The target, a putative HTH-type transcriptional activator HxlR from *Streptococcus sobrinus* (possibly one domain of it): MVENSCPVKLTLSLISSKWKVLIIHELLSGKKRYGQLERTLSPITKKVLSENLRELETGSLIGRTVYPTKPVKVEYYLTDLGFSLEPILNAMSDWGEAYKRINEG
The starting binder, an antibody Fv with a heavy chain (HC) and a light chain (LC): VH: EVQLVESGGGLVQPGGSLRLSCAASGFTLDDYIIHWVRQAPGKGLEWVARIMPVFGSTRYADSVKGRFTISADTSKNTAYLQMNSLRAEDTAVYYCARSKLLPTVPGSTFEYWGQGTLVTVSS VL: DIQMTQSPSSLSASVGDRVTITCRASQDFSFRGINALAWYQQKPGKAPKLLIYWADKLQSGVPSRFSGSGSGTDFTLTISSLQPEDFATYYCQQGQELPYTFGQGTKVEIK

Folding the sequences together gives this model.
């Protein structure tokens, strides 16, 4: 039961780790296998990657596609709800770029 | 009563543009996901695009990405599909459809459909 | 993309027959044990009408002779006793993963 959360805190509870934001951003371009995510997000550890993926799944932001192949192939993808965070990620990026310019001047 | 009414279809030449409207009544657009789904004559159904107006989030099928733009005006309770650089293969009946916005089961089934508007792209 | 393949493409049947249509996904798309799999009925010149959602849930106002089953990659629509108003084209659709995709359709005709 979610109680006494402000809307900003609720959003942060879903994406509060830099790894969660980076995973979501990586999945915007399409499905990825565990190894692809691990390689792209280096130096993330397997433990940390697995924990973040599980938490994103619990939040209904990502899902898994299981292919009936041998060996079994599993890919991660953004749910439609996960895709709905893209405008927020874009706003965060725009703000970060502006902040960088201010600090360099 | 929930209603979706499409308009704006017609005959257009290849390379042309057309804007479709989907006027919604009986519900608030912001509470749902709005989709465009098309059906070429004698063919099956193809999902084209969707908008979540409350989040300002849009997604497109690869076949229309870069050419079509879905939008919504929540003050008019109306969604739009701007279609640019039209091709013969875009000829279809265009339906707008509604799906629920569910945070715990993030999947879309199209519970209500408009009656469709025909777009013909021909020289 | 998840490809949805229906079988058969068409069938002929008589009033009262039990009709079964299958839909196969190119990959498993379940989420927490739920498949966002829908079945639609479409009559000529009309918009599709939702019959079944989440693979086995009957939409409000749809007759109980329609039922859905299946999970993972294999799904079935059953009409237990075909009625004259059931002659139409039927589509399955996955709504779990973008892009949302439909089966190619199954036309149910009078024998």
């Amino acid at each position: 039961m979610v109680e006494n959360s402000c809307p900003v805190k609720l959003t942060l509870s879903l994406i509060s780790s830099k790894w969660k934001v980076l995973i979501i951003h990586e999945l915007l371009s399409g499905k990825k296998r565990y190894g692809q995510l691990e390689r792209t997000l280096s130096p993330i550890t397997k433990k940390v990657l697995s924990e973040n993926l599980r938490e994103l799944e619990t939040g209904s932001l990502i899902g898994r596609t299981v292919y009936p192949t041998k060996p079994v192939k599993v890919e991660y993808y953004l749910t439609d709800l996960g895709f709905s965070l893209e405008p927020i990620l874009n706003a965060m990026s725009d703000w970060g770029e502006a902040y960088k310019r201010i600090n360099e001047g | 009563e929930v209603q979706l009414v499409e308009s704006g279809g017609g005959l257009v030449q290849p390379g042309g543009s057309l804007r479709l409207s989907c006027a919604a009544s009986g519900f608030t657009l912001d509470d749902y996901i709005i989709h465009w789904v098309r059906q070429a004559p004698g063919k099956g159904l193809e999902w084209v695009a969707r908008i979540m107006p409350v989040f300002g989030s849009t997604r497109y099928a690869d076949s229309v990405k870069g050419r079509f733009t879905i939008s919504a005006d929540t003050s008019k309770n109306t969604a739009y599909l701007q279609m640019n650089s039209l091709r013969a293969e875009d000829t279809a009946v265009y339906y707008c459809a509604r799906s629920k916005l569910l945070p715990t089961v993030p999947g879309s089934t199209f519970e209500y459909w408009g009656q469709g508007t025909l777009v013909t792209v021909s020289s | 993309d998840i490809q949805m393949t229906q079988s058969p493409s068409s069938l002929s049947a008589s009033v009262g027959d039990r009709v079964t249509i299958t839909c196969r996904a190119s990959q498993d798309f379940s989420f927490r044990g739920i498949n966002a799999l829908a079945w639609y009925q479409q009559k000529p010149g009309k918009a599709p009408k939702l019959l079944i959602y989440w693979a086995d849930k009957l939409q409000s106002g749809v007759p109980s002779r329609f039922s859905g089953s299946g999970s993972g990659t294999d799904f079935t629509l059953t009409i237990s006793s075909l009625q004259p108003e059931d002659f139409a084209t039927y589509y399955c659709q996955q709504g779990q993963e973008l892009p949302y995709t439909f089966g190619q359709g199954t036309k149910v005709e009078i024998k």

Residues are numbered sequentially along each chain. The structures and outcomes described here are all computed; no affinity was measured.

The site on the target combines helix, strand and loop. Glu57, Thr58 and Gly59 lie in one helical stretch, and Asp80, Leu81, Phe83, Ser84 and Pro87 in another. Strand residues Thr65, Val66, Tyr67 and Tyr77 add a partly aromatic face, and Lys31, Ser60 and Thr79 sit in loops. In the starting model, CDR-H2 lay over the Asp80–Ser84 helix, CDR-H3 met Ser60 and Thr79, CDR-L1 ran from Glu57 to Tyr67, and CDR-L3 reached Lys31, Tyr77, Asp80 and Phe83.

Trial 1 combined HC Arg59Pro/HC Ser108Arg. Arg59, in CDR-H2, packed on target Phe83 and formed a salt bridge with Glu86; Ser108, in CDR-H3, only grazed Asp80. The pair was likely, relative to the best design so far, strongly detrimental to binding the target, and it was set aside. The model gave no reliable placement for either new side chain. Proline is small and uncharged, so it probably could not replace arginine's cover over Phe83, though the pair was not separated.

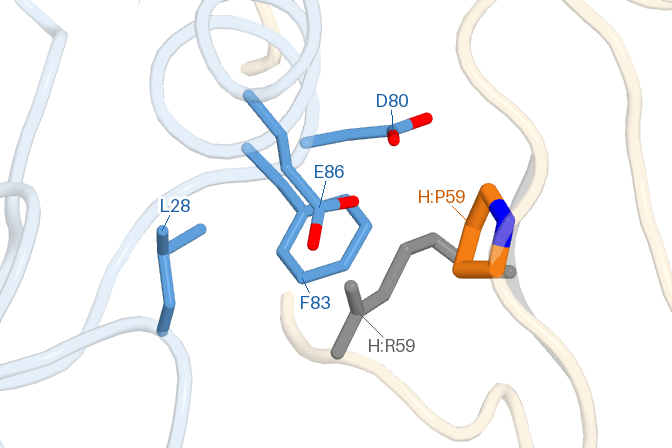
HC Arg59Pro near target residues Leu28, Asp80, Phe83 and Glu86, with the old side chain in gray, the new one in orange and the target in blue. The close-ups each come from a single predicted structure, whose polar contacts are dashed; a bond that most other predictions lack is treated as absent in the text.

Trial 2 made HC Arg59Asn alone, at the position that packed on Phe83 and paired with Glu86. Carrying Arg59Asn, the binder was predicted to form a much weaker interaction with the target than the best design so far, which stayed unchanged. Where Asn59 would sit could not be modelled with confidence. Asparagine is short and polar, probably a poor partner for the ring of Phe83.

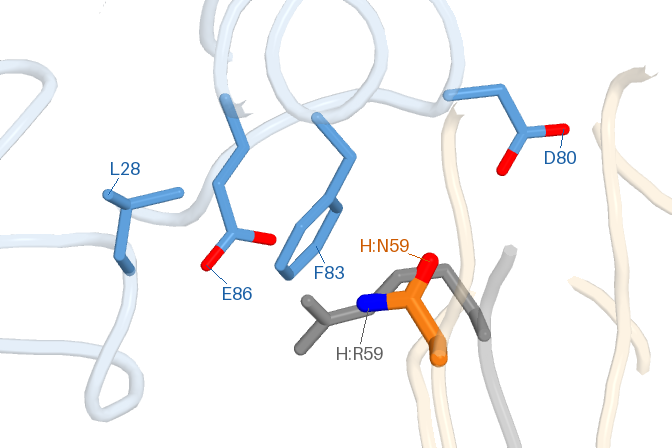
HC Arg59Asn beside target residues Leu28, Asp80, Phe83 and Glu86.

Trial 3 combined LC Gln27Leu/LC Arg32Lys, both in CDR-L1. Gln27 packed on Thr65 and Tyr67 and hydrogen-bonded to Tyr67; Arg32 hydrogen-bonded to the backbone of Glu57 and Thr58 and to Ser60. With both present, the binder's hold on the target was predicted to tighten, and the pair was carried forward. Leu27 kept its packing without the hydrogen bond, while Lys32 kept its bonds to the Thr58 backbone and Ser60. HC Pro106 lost its contact with Thr79. Nonpolar leucine may suit the face of Tyr67 better, but the two substitutions were not tested apart.

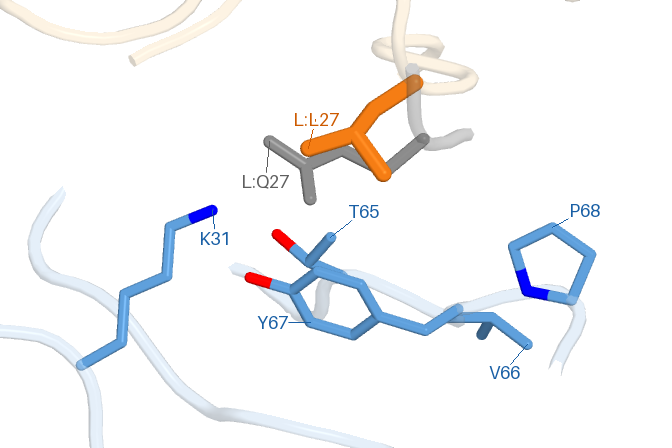
LC Gln27Leu near target residues Lys31, Thr65, Val66, Tyr67 and Pro68.

Trial 4 combined HC Gly56Ser/LC Phe31Gln. Gly56, in CDR-H2, made only slight contact with Pro87; Phe31, in CDR-L1, packed on Ser60, Gly63 and Thr79. For this variant, the predicted strength of binding shrank greatly, and the best design so far was retained. Neither new residue had a trustworthy position. Exchanging an aromatic ring for a polar chain at LC 31 is a plausible cause, though Gly56Ser may have contributed.

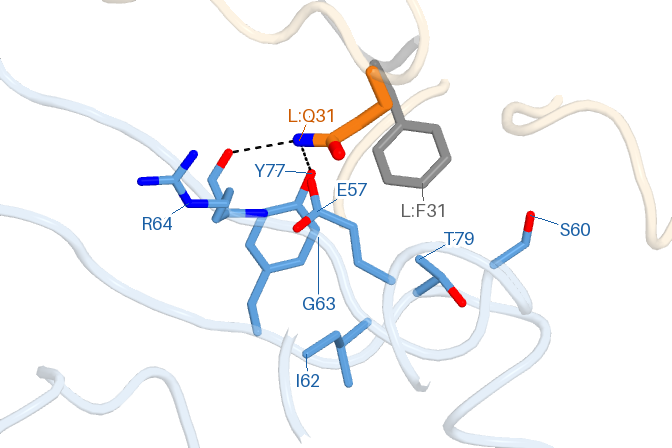
LC Phe31Gln among target residues Glu57, Ser60, Ile62, Gly63, Arg64, Tyr77 and Thr79.

Trial 5 made LC Lys32Gly. Lys32 hydrogen-bonded to the backbone of Thr58 and to Ser60. The substitution was likely, relative to the best design so far, detrimental to binding the target, and it was not kept. Gly32 made no lasting contact with the target. Glycine has no side chain with which to form those hydrogen bonds, which probably accounts for the loss.

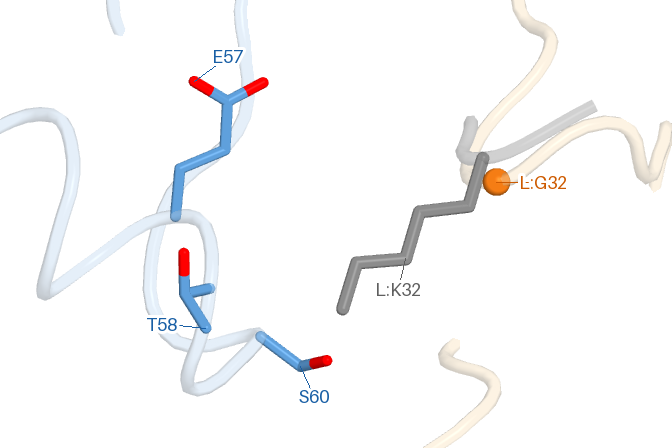
LC Lys32Gly near target residues Glu57, Thr58 and Ser60.

Trial 6 combined LC Phe31Asn/LC Tyr100Trp. Phe31 packed on Ser60, Gly63 and Thr79; Tyr100, in CDR-L3, hydrogen-bonded to Asp80. Carrying both, the binder was predicted to interact with the target far more weakly than the best design so far, which stood. The new contacts could not be read from the model. Asparagine is smaller than phenylalanine and not aromatic, so lost packing is a likely factor, but the share due to Tyr100Trp is unknown.

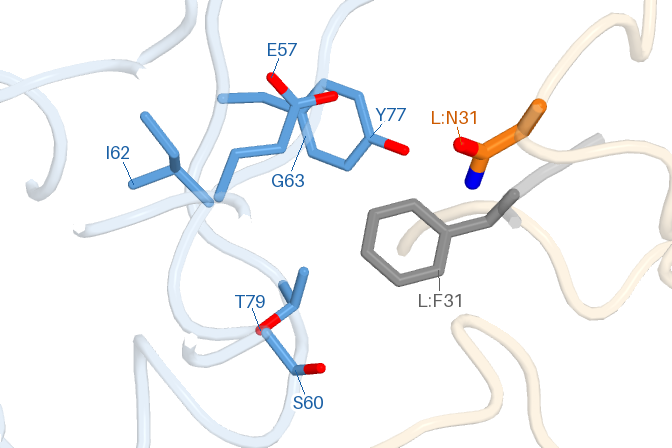
LC Phe31Asn among target residues Glu57, Ser60, Ile62, Gly63, Tyr77 and Thr79.

Trial 7 combined LC Leu27Gln/LC Tyr100Arg. Leu27 packed on Thr65 and Tyr67, and Tyr100 hydrogen-bonded to Asp80. With this pair present, the binder's hold on the target was predicted to loosen severely, so neither change was adopted. Both side chains lacked a dependable pose. Nothing in the contacts shows which substitution did more harm.

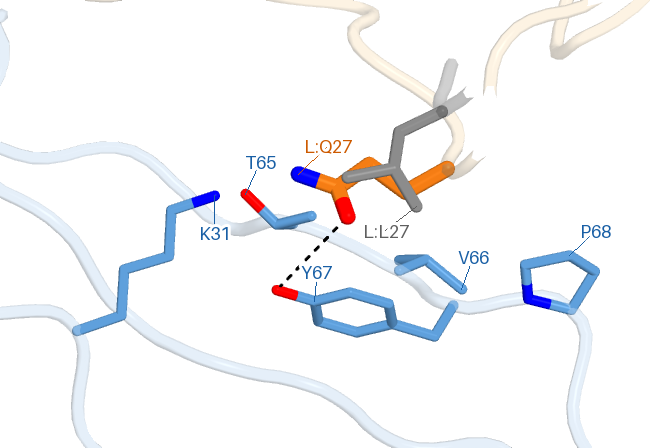
LC Leu27Gln near target residues Lys31, Thr65, Val66, Tyr67 and Pro68.

Trial 8 combined HC Arg50Ile/HC Phe55His, both in CDR-H2. Arg50 packed on Asp80 and formed a salt bridge with it; Phe55 packed on Ser84. For this variant, the predicted strength of binding fell sharply, and the best design so far was unchanged. The new side chains could not be placed securely. Isoleucine has no charge to offer Asp80, a probable part of the loss, though Phe55His was never tested alone.

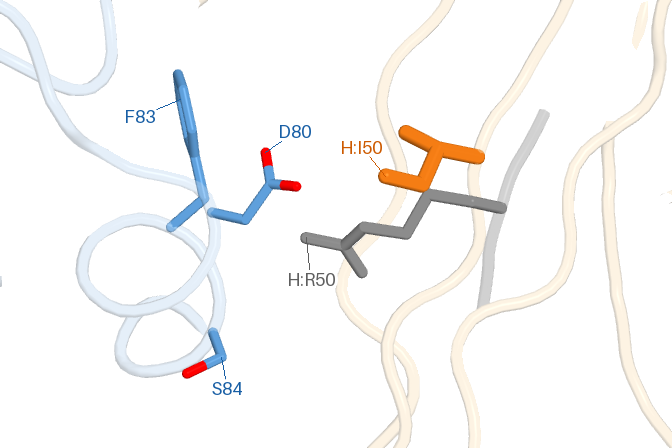
HC Arg50Ile beside target residues Asp80, Phe83 and Ser84.

Trial 9 combined HC Ser57Val/LC Glu97Asp. Ser57, in CDR-H2, packed on Ser84; Glu97, in CDR-L3, formed a salt bridge with Lys31. The pair was likely, relative to the best design so far, highly detrimental to binding the target, and it was dropped. No firm contacts could be assigned to Val57 or Asp97. Valine is bulkier than serine and may have crowded Ser84, but the effects of the two changes remain entangled.

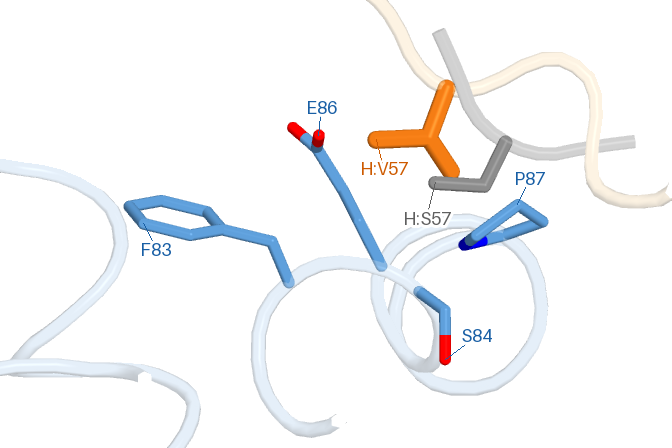
HC Ser57Val near target residues Phe83, Ser84, Glu86 and Pro87.

Trial 10 made LC Leu27Glu, replacing the leucine that packed on Thr65 and Tyr67. Carrying it, the binder was predicted to form a weaker interaction with the target than the best design so far, and Leu27 remained. Yet Glu27 gained a salt bridge with Lys31 and a hydrogen bond to Tyr67, on which it still packed. Elsewhere, HC Pro106 gained contact with Thr79, and Lys32 a hydrogen bond to the Glu57 backbone. These contacts do not explain the result; the cost of placing a charge where leucine had packed is one possibility.

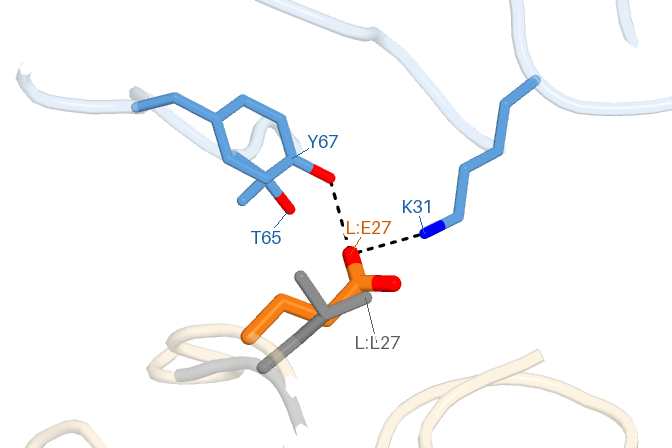
LC Leu27Glu near target residues Lys31, Thr65 and Tyr67.

Trial 11 combined HC Phe55Tyr/HC Ser57Asp. Both original residues packed on Ser84. With both substitutions present, the binder's hold on the target was predicted to loosen greatly, and they were discarded. The model could not settle either new side chain. Aspartate is larger than serine and charged, so it may have fitted poorly, but Phe55Tyr cannot be excluded as a cause.

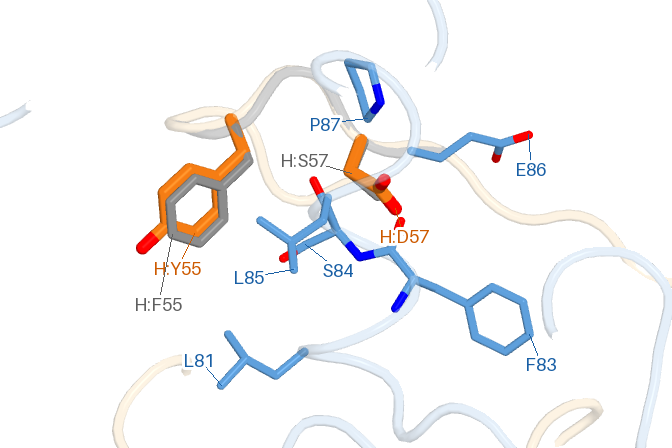
HC Phe55Tyr and HC Ser57Asp, laid onto the earlier design's pose, near target residues Leu81, Phe83, Ser84, Leu85, Glu86 and Pro87.

Trial 12 combined LC Leu27Gln/LC Leu98Gln. Leu27 packed on Thr65 and Tyr67; Leu98, in CDR-L3, packed on Phe83. For this variant, the predicted strength of binding shrank, and both leucines were retained. Gln27 still packed on Thr65 and Tyr67, and Gln98 on Phe83, with a new hydrogen bond to Asp80. However, HC Arg59 lost its salt bridge with Glu86, and LC Phe31 its contact with Thr79. Polar glutamine probably packs less favorably than leucine against these aromatic residues.

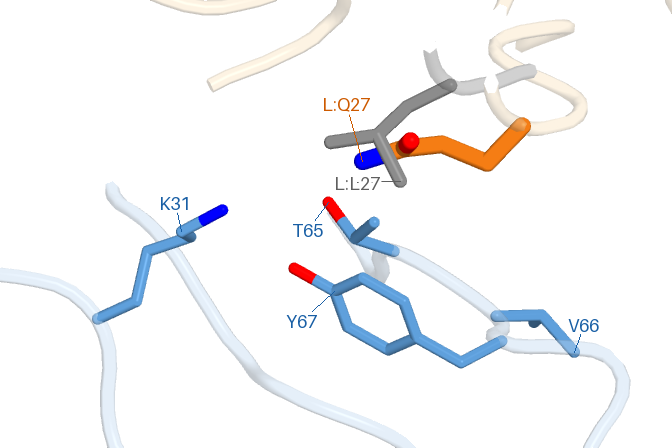
LC Leu27Gln near target residues Lys31, Thr65, Val66 and Tyr67.

Trial 13 combined LC Phe31Ser/LC Lys32Gly. Phe31 packed on Ser60, Gly63 and Thr79, while Lys32 hydrogen-bonded to the Thr58 backbone and Ser60. The pair was likely, relative to the best design so far, severely detrimental to binding the target, and it was rejected. Neither replacement had a credible position. Lys32Gly alone had been predicted to do less damage, so losing the Phe31 ring probably added to it.

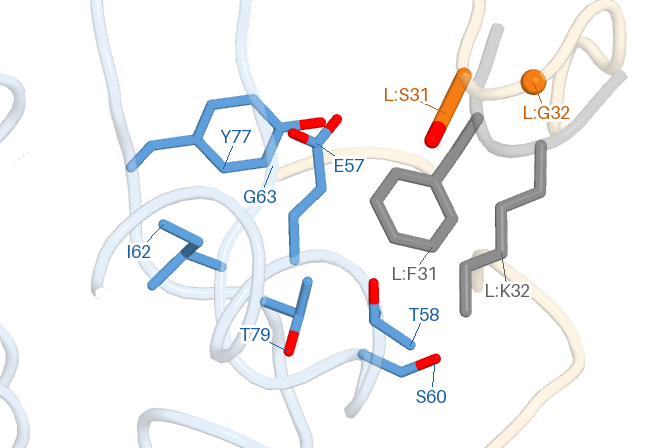
LC Phe31Ser and LC Lys32Gly among target residues Glu57, Thr58, Ser60, Ile62, Gly63, Tyr77 and Thr79.

Trial 14 combined HC Met52Tyr/HC Arg59Asn. Met52, in CDR-H2, packed on Asp80 and Ser84; Arg59 packed on Phe83 and paired with Glu86. Carrying both, the binder was predicted to bind the target much more weakly than the best design so far, which was left as it was. The new contacts were again unresolved. Arg59Asn alone had already been predicted to be very harmful, so this trial says little about Met52Tyr.

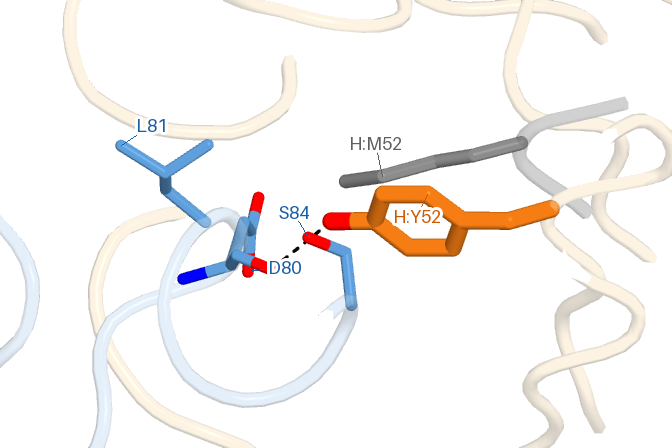
HC Met52Tyr near target residues Asp80, Leu81 and Ser84.

Trial 15 combined HC Arg59Leu/LC Glu97Ile. Arg59 packed on Phe83 and formed a salt bridge with Glu86; Glu97 formed one with Lys31. With both substitutions present, the binder's hold on the target was predicted to tighten, and they joined the best design so far. Leu59 still packed on Phe83, and Ile97 now packed on Tyr77. HC Pro106 gained contacts with Ser60 and Thr79, and LC Lys32 with Thr58. Nonpolar side chains probably suit these two aromatic residues well enough to offset the lost salt bridges, although the pair was judged only together.

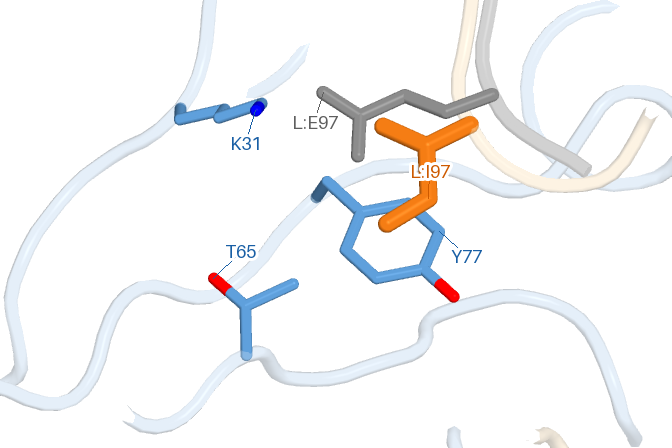
LC Glu97Ile near target residues Lys31, Thr65 and Tyr77.

Trial 16 made HC Leu59Phe, replacing the leucine that packed on Phe83. For this variant, the predicted strength of binding shrank, and Leu59 stayed. Phe59 still packed on Phe83, but HC Met52 lost its contact with Ser84, and LC Gln96 its hydrogen bond to Tyr77. The bulkier ring may have disturbed its surroundings.

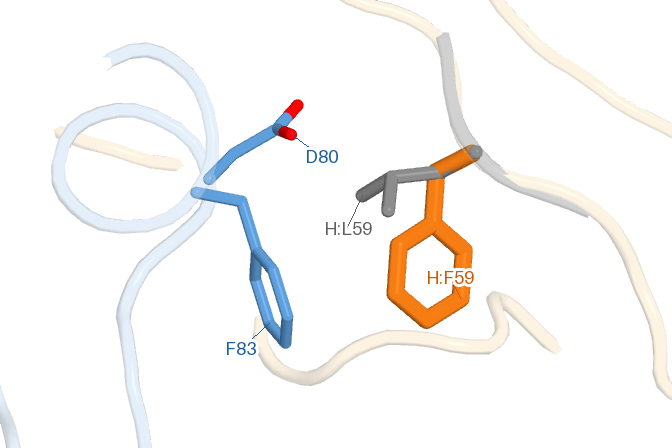
HC Leu59Phe beside target residues Asp80 and Phe83.

Trial 17 made HC Pro103Thr, in CDR-H3. Pro103 had only brushed Ser60 and Leu81. The substitution was likely, relative to the best design so far, beneficial for binding the target, and it was carried forward. Thr103 packed on Leu81, as did the nearby Pro106, while LC Gln96 lost its hydrogen bond to Tyr77. The added contact with Leu81 probably outweighed that loss.

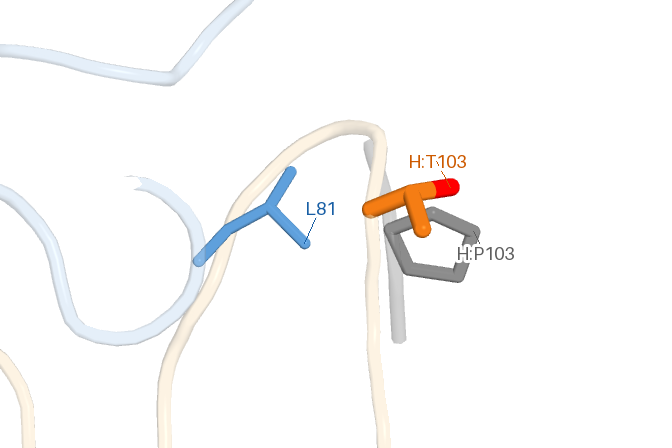
HC Pro103Thr beside target residue Leu81.

Trial 18 combined HC Val105Ala/LC Tyr100Arg. Val105, in CDR-H3, made marginal contact with Ser60; Tyr100 hydrogen-bonded to Asp80. Carrying both, the binder was predicted to form a weaker interaction with the target than the best design so far, so neither was kept. Arg100 formed a salt bridge with Asp80, and Gln96 regained its hydrogen bond to Tyr77, but Ala105 made no stable contact. Met52 lost Ser84, Pro106 lost Ser60, and the backbone hydrogen bond from HC Thr104 to Ser60 disappeared. Those losses probably outweighed the new salt bridge.

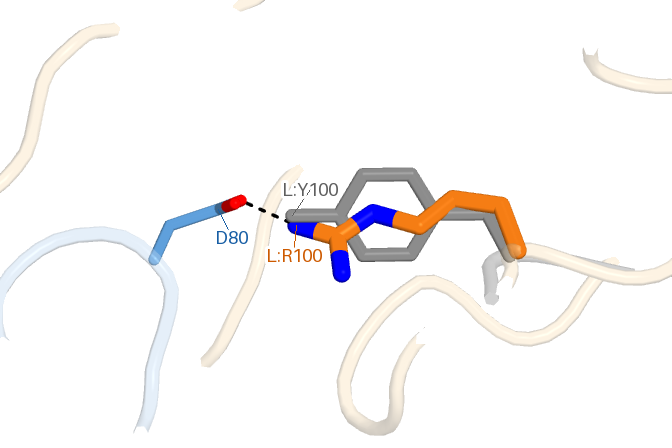
LC Tyr100Arg beside target residue Asp80.

The best design overall was therefore the one from trial 17, predicted to be far better than the start. It carries HC Arg59Leu/HC Pro103Thr/LC Gln27Leu/LC Arg32Lys/LC Glu97Ile: VH: EVQLVESGGGLVQPGGSLRLSCAASGFTLDDYIIHWVRQAPGKGLEWVARIMPVFGSTLYADSVKGRFTISADTSKNTAYLQMNSLRAEDTAVYYCARSKLLTTVPGSTFEYWGQGTLVTVSS VL: DIQMTQSPSSLSASVGDRVTITCRASLDFSFKGINALAWYQQKPGKAPKLLIYWADKLQSGVPSRFSGSGSGTDFTLTISSLQPEDFATYYCQQGQILPYTFGQGTKVEIK

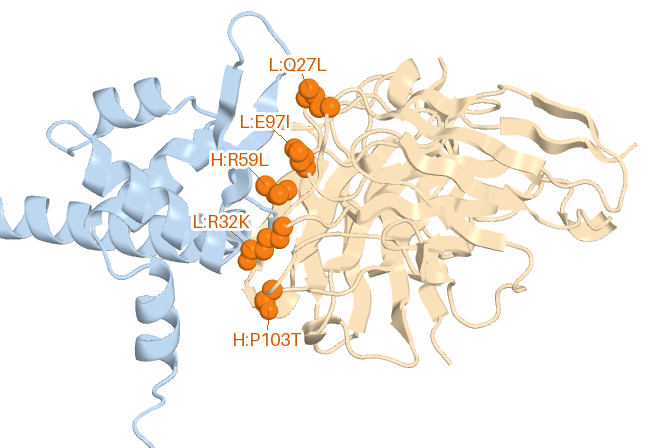
The whole final complex, with the target in pale blue, the binder in pale orange and the side chains that differ from the start as orange spheres.

For this target, the predictions favor nonpolar side chains of moderate size against its aromatic residues. Leucine at HC 59 covers Phe83; asparagine there was predicted to be very harmful, and phenylalanine less favorable than leucine. Leucine at LC 27 suits Thr65 and Tyr67 better than glutamate, even though glutamate made more polar contacts. Isoleucine at LC 97 faces Tyr77, and leucine at LC 98 faces Phe83, but both positions were tested only in combinations.

The aromatic ring at LC 31 appears important beside Ser60, Gly63 and Thr79: every combination that replaced it with a small or polar residue was predicted to be much worse. At LC 32, a side chain able to hydrogen-bond to the Thr58 backbone and Ser60 is favored, and glycine is best avoided. In CDR-H3, threonine at HC 103 adds contact with Leu81.

Around Asp80, the predictions favor keeping Arg50 in the heavy chain for its charge and Tyr100 in the light chain for its hydrogen bond. Beside Ser84, they favor keeping Phe55 and the small Ser57. The evidence for these four is less certain, because their replacements were always tested alongside other changes. More broadly, a new salt bridge or hydrogen bond was no guarantee of a better prediction when packing or contacts elsewhere were lost.